Side-chain swaps in a minibinder against a bacterial 4-oxalocrotonate tautomerase family protein

The starting design is an 88-residue minibinder that lays one strand and one helix against its target, a bacterial protein of the 4-oxalocrotonate tautomerase family. All structures and binding effects here are computed, not measured.

Target: MPFVNVRTFKGALSNQERKELQTKITDLLIEYEGKGNPEFKKFVWVMLEEEEPKNWMIGGTTISDVLDNNLTYKQNYLANLSEK

Starting design: HSPAEIKAAADFTIRIDYPDEGYYIDIYFWKAVRSYWAELWERQPGGEYVLAATKGQLPERHRRLARALVEVTAEILFGPEAVPNDND

Predicted structure:
């Protein structure tokens, strides 16, 4: 019974993108672990684990610092956080 | 940079856990180099996990699954230009 955990930062994905990613991962597990049998879906578990940007450091720079220095990324991040 | 620091710098990670079979696969992706790494860890009788296989040593099914997971995740997070080359 496969359990898939994806770790990324909070605000990287919109609500629609989160659903799309989890759905695509589920379909891949059905293909590769369930041999394409749709009944295998009930055995697939997918979790998105989103960390706060200040808890992520990439190459010595936190994601919070990246957002502060890139207006487009910051705008996407804030838009994703404000989704209902 | 130590191996731990390199892994901590991944843009995303994916773990595929097979608790009934006693192993998991960790996958790390780095956008800057459009590359990923994968490790298979096996549970020992004492409960500890040891590294059993890496990227090219993975069973074919797991190699293909890991690549497919990275491709869909990288594309959604960063766009199609971030997807690793066919050589992965």
């Amino acid at each position: 019974m496969p359990f898939v955990n994806v770790r990324t930062f909070k605000g990287a994905l919109s609500n629609q993108e989160r659903k799309e990613l989890q759905t695509k991962i589920t379909d891949l597990l059905i293909e590769y672990e369930g041999k394409g049998n749709p009944e295998f879906k009930k055995f697939v578990w997918v979790m998105l684990e989103e960390e706060e940007p200040k808890n992520w450091m990439i190459g010595g720079t936190t994601i919070s610092d990246v957002l502060d220095n890139n207006l487009t990324y910051k705008q996407n991040y804030l838009a994703n956080l404000s989704e209902k | 940079h130590s191996p731990a620091e390199i892994k901590a710098a991944a843009d995303f990670t994916i773990r595929i856990d097979y608790p009934d079979e006693g192993y998991y696969i960790d996958i790390y992706f780095w956008k800057a180099v459009r590359s990923y790494w994968a490790e298979l860890w096996e549970r020992q009788p004492g409960g500890e996990y040891v590294l059993a296989a890496t990227k090219g040593q993975l069973p074919e099914r797991h190699r293909r699954l890991a690549r497919a997971l990275v491709e869909v995740t990288a594309e959604i997070l960063f766009g199609p230009e971030a997807v690793p080359n066919d050589n992965d």

The binder's first strand extends a target sheet, with binder T13, R15 and D17 making backbone hydrogen bonds to target R7, N5 and F3. Alongside it, the binder's second helix uses L65, A68, L69, V72, T73 and I76 to cover a largely hydrophobic helical face that includes target L21, I25, L28, L29 and Y32. Target E33 takes a hydrogen bond from binder Y18 and a salt bridge from binder R61. Each mutant is made from the best design so far, the incumbent, and compared with it. Swaps are always in the binder.

The first mutant is D11L, in the loop just before the strand, where the aspartate rests against target I58. Predicted binding improves over the starting design, and D11L is carried forward. The leucine only grazes target R7, T8, I58 and I63, so the gain may owe more to removing a carboxylate from a hydrophobic neighborhood than to new packing.

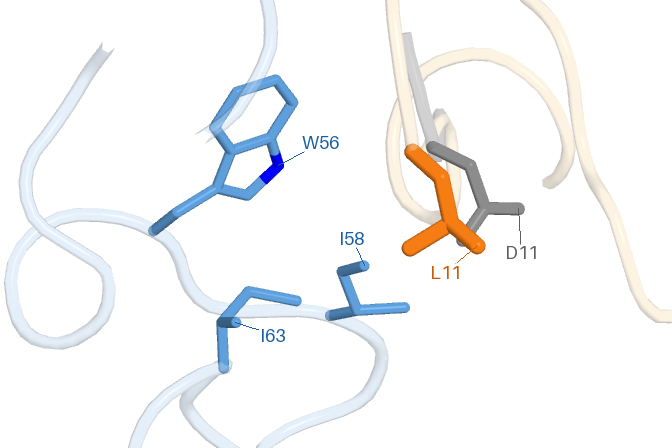
D11L beside target W56, I58 and I63, with the old side chain in gray, the new one in orange and target residues in blue. These views use one predicted model apiece and draw its polar contacts as dashes; only those that persist from model to model count as bonds in the text.

A68M lengthens a helix residue that sits on target L28. Scoring it suggests poorer binding to the target. The methionine reaches both L28 and Y32 of the target, but binder L65 loses its contact with target L28. The longer side chain probably competes with a neighbor for the same surface.

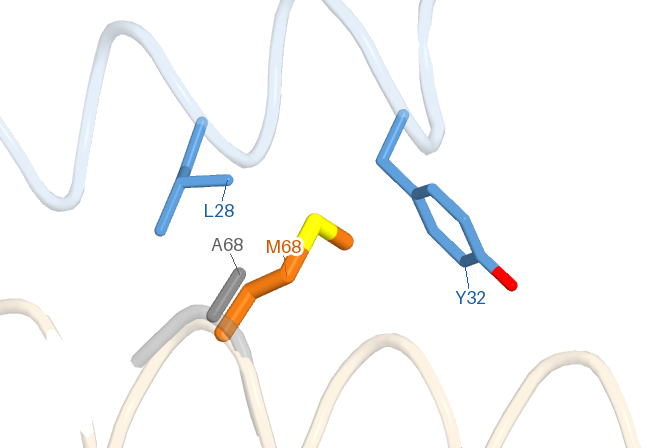
A68M with target L28 and Y32.

I14W puts the largest aromatic side chain on the pairing strand, where isoleucine lies against target V6. The prediction flags it as much looser than the incumbent. Tryptophan still touches target V6 and finds no new partner, while binder L77 comes off target A12. A likely reading is that the ring is too bulky here, and it also gives up a beta-branched residue well suited to a strand.

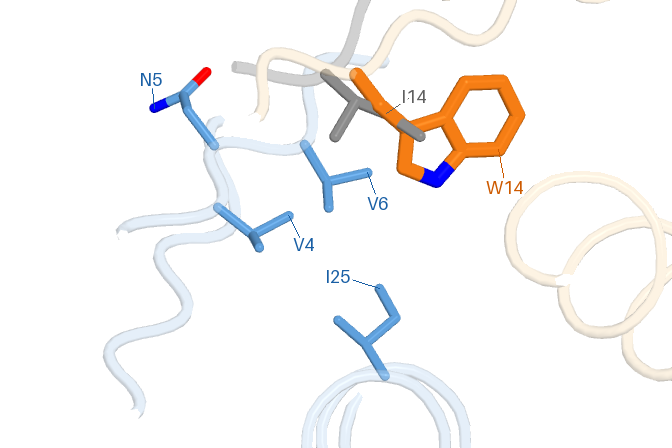
I14W with target V4, N5, V6 and I25.

L11S trades the loop leucine, with its light contacts to target R7, T8, I58 and I63, for a small polar residue. Under this swap, modelled affinity does not move appreciably, and leucine stays. Serine just brushes target W56 and I58. Since it does about as well as leucine, the earlier gain seems to come from losing the aspartate.

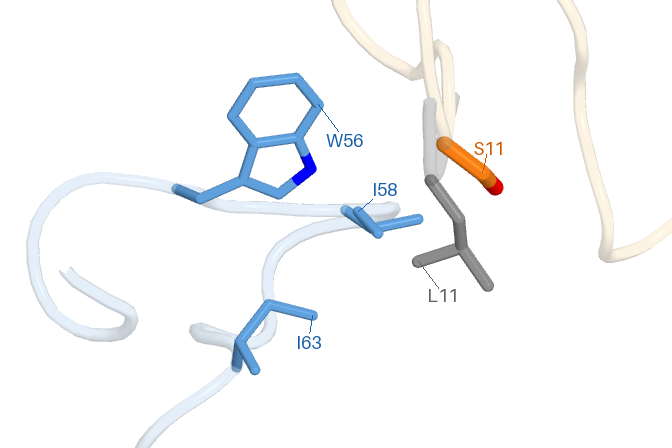
L11S with target W56, I58 and I63.

A68W replaces the alanine over target L28 with a rigid double ring. Computed binding deteriorates versus the incumbent. Tryptophan covers target L28 and Y32, but binder L65 and L69 both lose their hold on target L28. As with methionine, the added contact appears to come at the neighbors' expense.

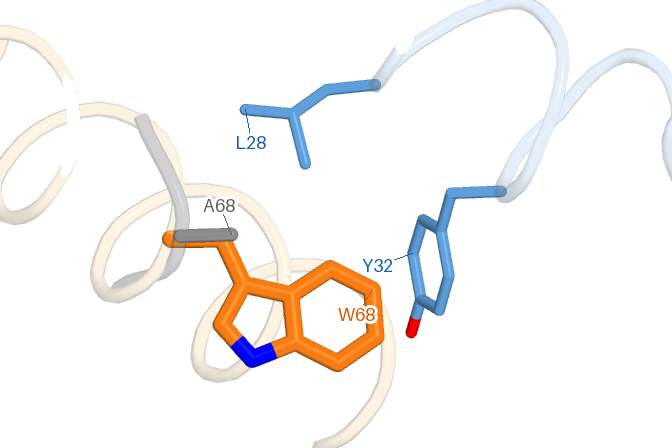
A68W with target L28 and Y32.

L77I changes the branching of a residue near the end of the helix, where leucine meets target loop residues A12 and L13. The calculation suggests essentially unchanged binding, so the swap is not kept. Isoleucine holds on to target L13 and exchanges target A12 for T8, apparently an even trade.

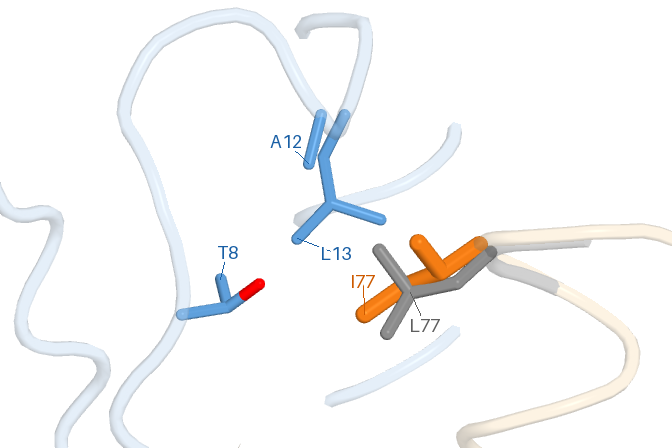
L77I with target T8, A12 and L13.

L65F goes toward the other end of that helix, where leucine nestles against target L28, L29 and Y32. It comes back as probably indistinguishable from the incumbent in predicted binding. Phenylalanine keeps the same partners, and binder A68 picks up target Y32. There seems to be room for a ring but no reward for it, and leucine stays.

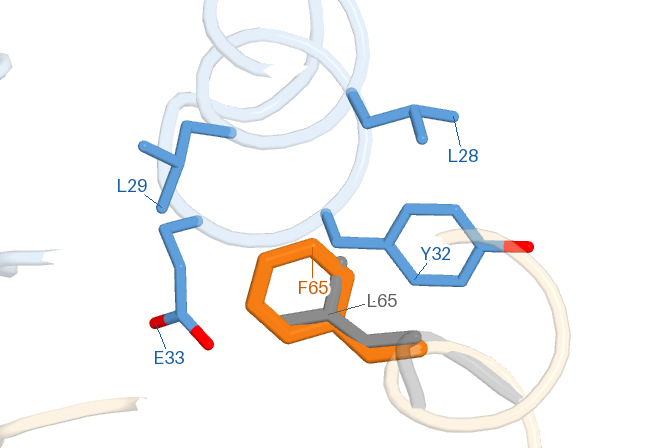
L65F with target L28, L29, Y32 and E33.

L11K+A68K introduces two lysines, one for the leucine that skims target R7, T8, I58 and I63, the other for the alanine on target L28. Under the pair, expected affinity stays about level, and neither is kept. Binder K11 lies on target I58, and binder K68 spans target L28 and Y32 without displacing its neighbors, which may be why this longer residue is tolerated. The two swaps could also be offsetting each other.

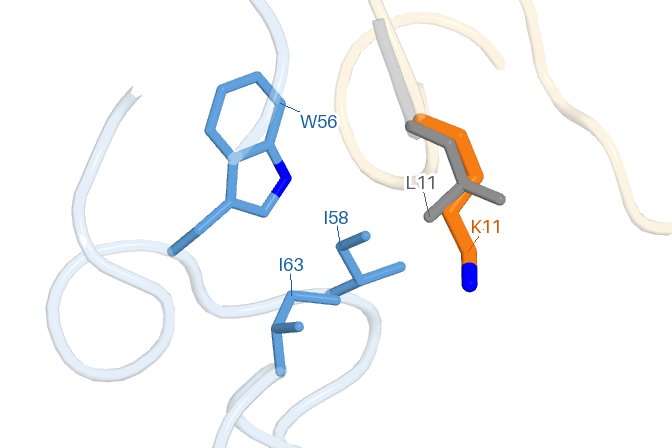
L11K with target W56, I58 and I63.

T73F enlarges a helix threonine that contacts target L21. Predicted binding falls below the incumbent's. The phenylalanine keeps target L21 and reaches target V6, and binder F12 gains a contact with target F9. These added contacts do not explain the loss, though crowding between helix and sheet is one possibility.

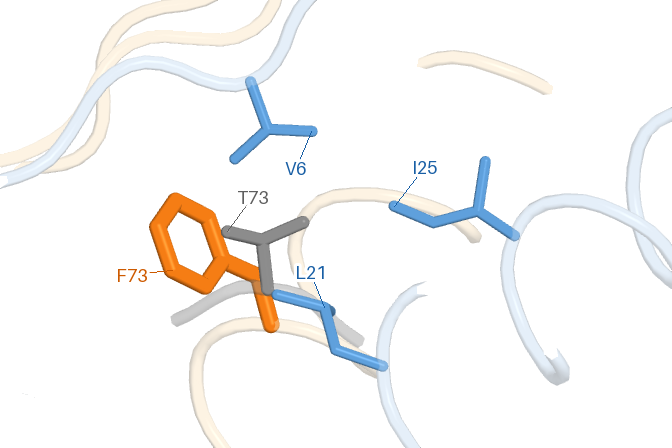
T73F with target V6, L21 and I25.

L69Y alters the middle of the helical interface, where leucine sits against target I25 and L28. Scoring suggests far poorer binding. Tyrosine retains both partners and extends to target L29, which binder L65 then loses. The ring probably overfills the site, and burying its hydroxyl among aliphatic side chains would add a desolvation cost.

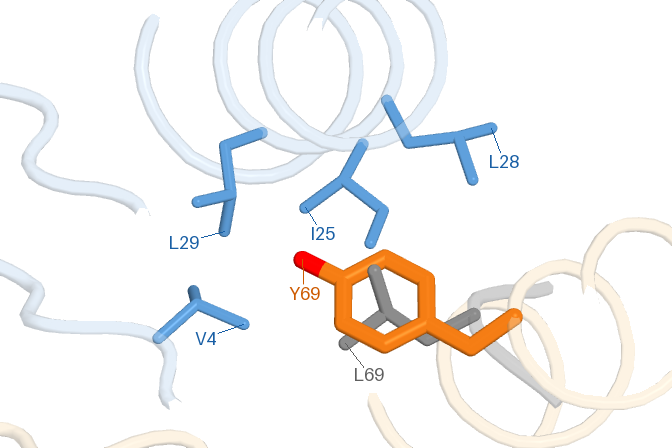
L69Y with target V4, I25, L28 and L29.

A10S adds a hydroxyl to a loop alanine in glancing contact with target W56 and I58. The prediction flags it as probably tighter, and it joins D11L in the incumbent. Serine has the same faint contacts, and binder L77 slips off target A12, so the contacts offer no explanation. An effect on the loop's shape or solvation is only a guess.

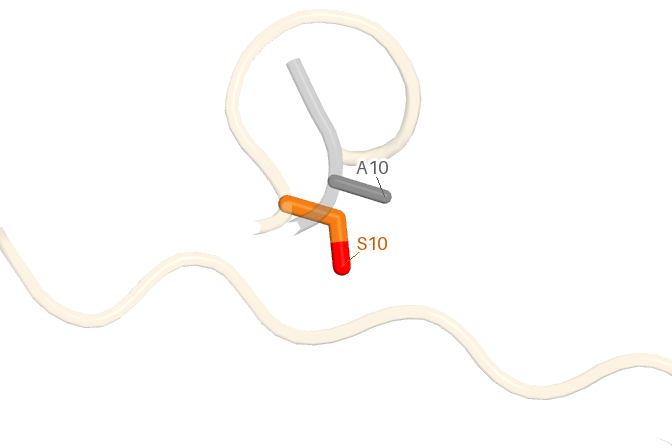
A10S, with no target residue near enough to be drawn.

A8H+A68M combines a swap in the first helix, where alanine grazes target I58 and G59, with methionine in place of the alanine on target L28. Under this pair, modelled affinity moves downward. The histidine has no stable contact, while the methionine covers target L28 and Y32, and binder L65 and L69 both leave target L28. New contacts from binder D17 to target F3 and binder V72 to target K24 evidently do not compensate. The pattern resembles A68M alone, making that swap the likelier cause.

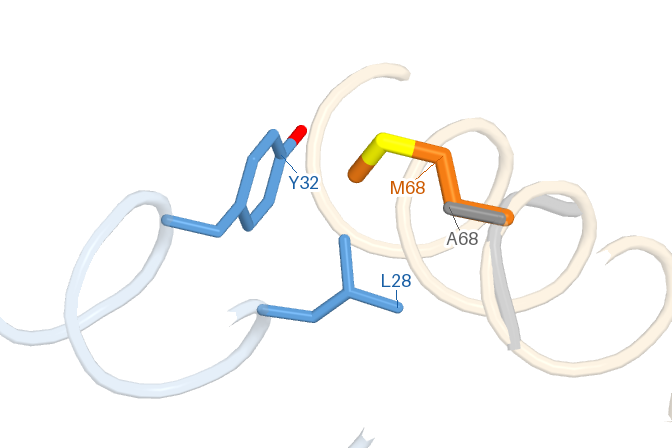
A68M, from the double mutant, with target L28 and Y32.

A8H is then tried by itself, again replacing the alanine at the edge of target I58 and G59. Computed binding holds steady, and alanine stays. Here the histidine skims those same residues. The position looks peripheral, which supports blaming the methionine in the previous mutant.

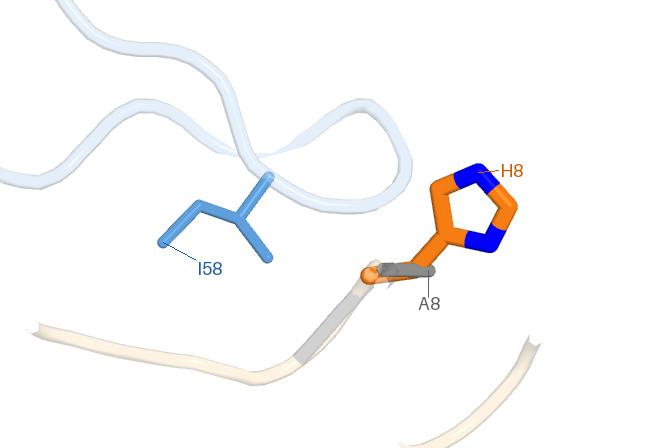
A8H with target I58.

I16L reshapes a strand residue in light contact with target F3 and V4. The calculation suggests no real change in binding, and the incumbent stands. Leucine also brushes target L29, and binder D17 settles against target F3. These adjustments are presumably too small to matter.

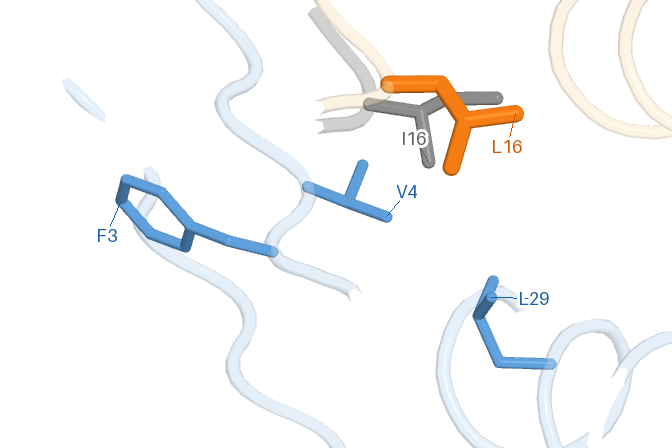
I16L with target F3, V4 and L29.

D20N+L77F neutralizes a loop aspartate that just reaches target M1 and enlarges the helix leucine now resting on target L13. The pair is predicted to bind more tightly and becomes the incumbent. Binder N20 remains marginal, while binder F77 spreads across target T8, A12 and L13. Elsewhere, binder D17 and A68 gain packing with target F3 and Y32, respectively, and binder F12, Y18 and K31 lose it with target T8, P2 and Y73. Fuller coverage of the target loop is a plausible reason, but neither swap is tested alone, so the credit belongs to the pair.

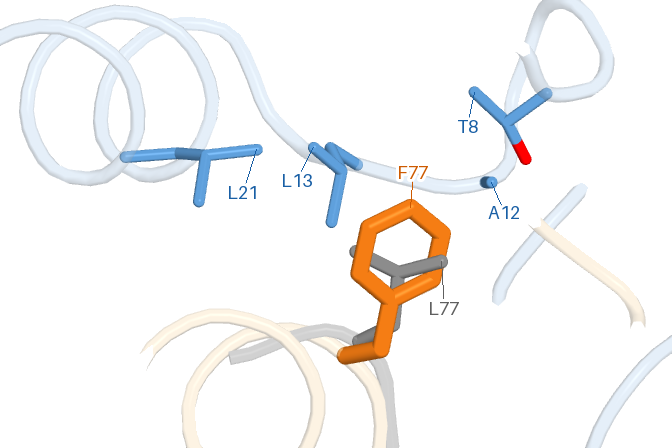
L77F with target T8, A12, L13 and L21.

F77H puts a smaller, polar ring in place of the phenylalanine on target T8, A12 and L13. Expected affinity hardly moves, and phenylalanine stays. Histidine contacts target T8 and L13 and forms a hydrogen bond to that threonine. Binder F12 regains target T8, but binder L11 loses its backbone hydrogen bond to it, and binder A68 leaves target Y32. The gains and losses seem to cancel.

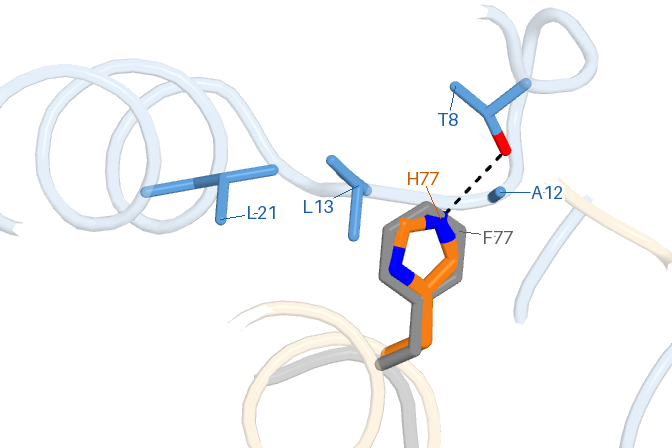
F77H with target T8, A12, L13 and L21.

K7H+F78L changes a first-helix lysine that brushes target I58 and a second-helix phenylalanine that leans on target Y73. Predicted binding holds steady versus the incumbent, and the pair is dropped. Neither new residue keeps a stable contact, and binder L11 also loses target Y73, while binder Y18 recovers target P2. Packing against target Y73 may therefore contribute little.

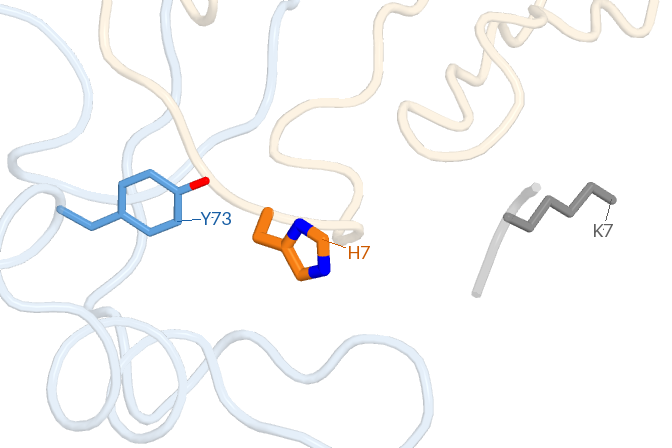
K7H, with the old binder laid onto the new pose and target Y73 drawn.

D17P+T73E replaces the strand aspartate that pairs with and lies against target F3, along with the threonine on target L21. Scoring suggests poorer binding. Proline still touches target F3, but the backbone hydrogen bond is gone, and the glutamate lies against target V6 and L21. Binder I14 loses target V6, although binder I16 and V72 gain target V4 and K24, and binder R61 hydrogen-bonds to the backbone of target Y32. Either swap could be responsible, since proline lacks the amide hydrogen used in sheet pairing and glutamate brings a charge to a hydrophobic spot.

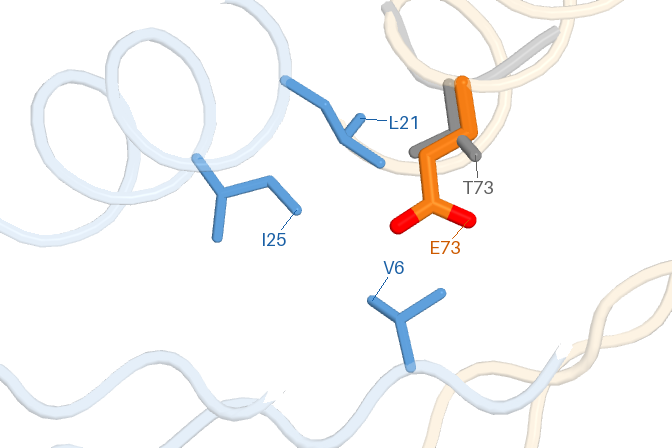
T73E with target V6, L21 and I25.

The best design overall carries A10S+D11L+D20N+L77F. It is predicted to bind far better than the starting design, and its interface is modelled with confidence.

Final design: HSPAEIKAASLFTIRIDYPNEGYYIDIYFWKAVRSYWAELWERQPGGEYVLAATKGQLPERHRRLARALVEVTAEIFFGPEAVPNDND

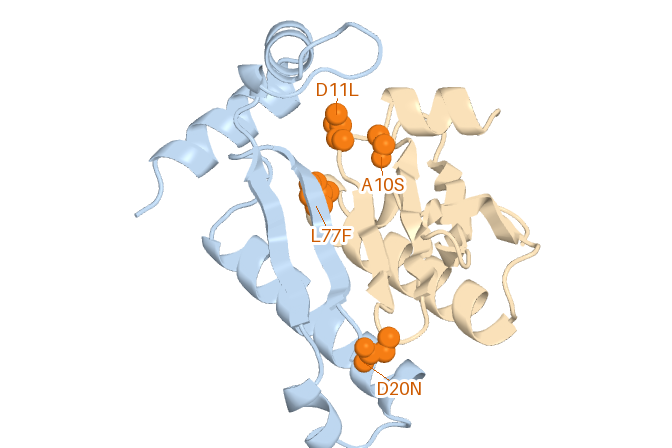
The final complex, with the target in pale blue, the binder in pale orange and the side chains that differ from the start as orange spheres.

For this target, the predictions favor an intact pairing strand beside a closely fitted hydrophobic helix. On the strand, keep the backbone hydrogen bonds from binder positions 13, 15 and 17 to target R7, N5 and F3, with an isoleucine-sized residue at 14 over target V6. On the helix, they favor leucine at 69 against target I25 and L28, alanine at 68 and a compact residue such as threonine at 73. Binder position 65 accepts leucine or phenylalanine, and 77 does about equally well with phenylalanine or histidine against target T8 and L13, both seen alongside binder N20. In the binder loop near target I58, serine is preferred to alanine at 10, and leucine or serine to aspartate at 11.

The predictions argue most strongly against tryptophan at binder position 14 and tyrosine at 69. They also disfavor methionine or tryptophan at 68, phenylalanine at 73, and proline at 17 combined with glutamate at 73. In the middle of this interface, a larger side chain often touches more of the target while lowering predicted binding, so check what its neighbors give up.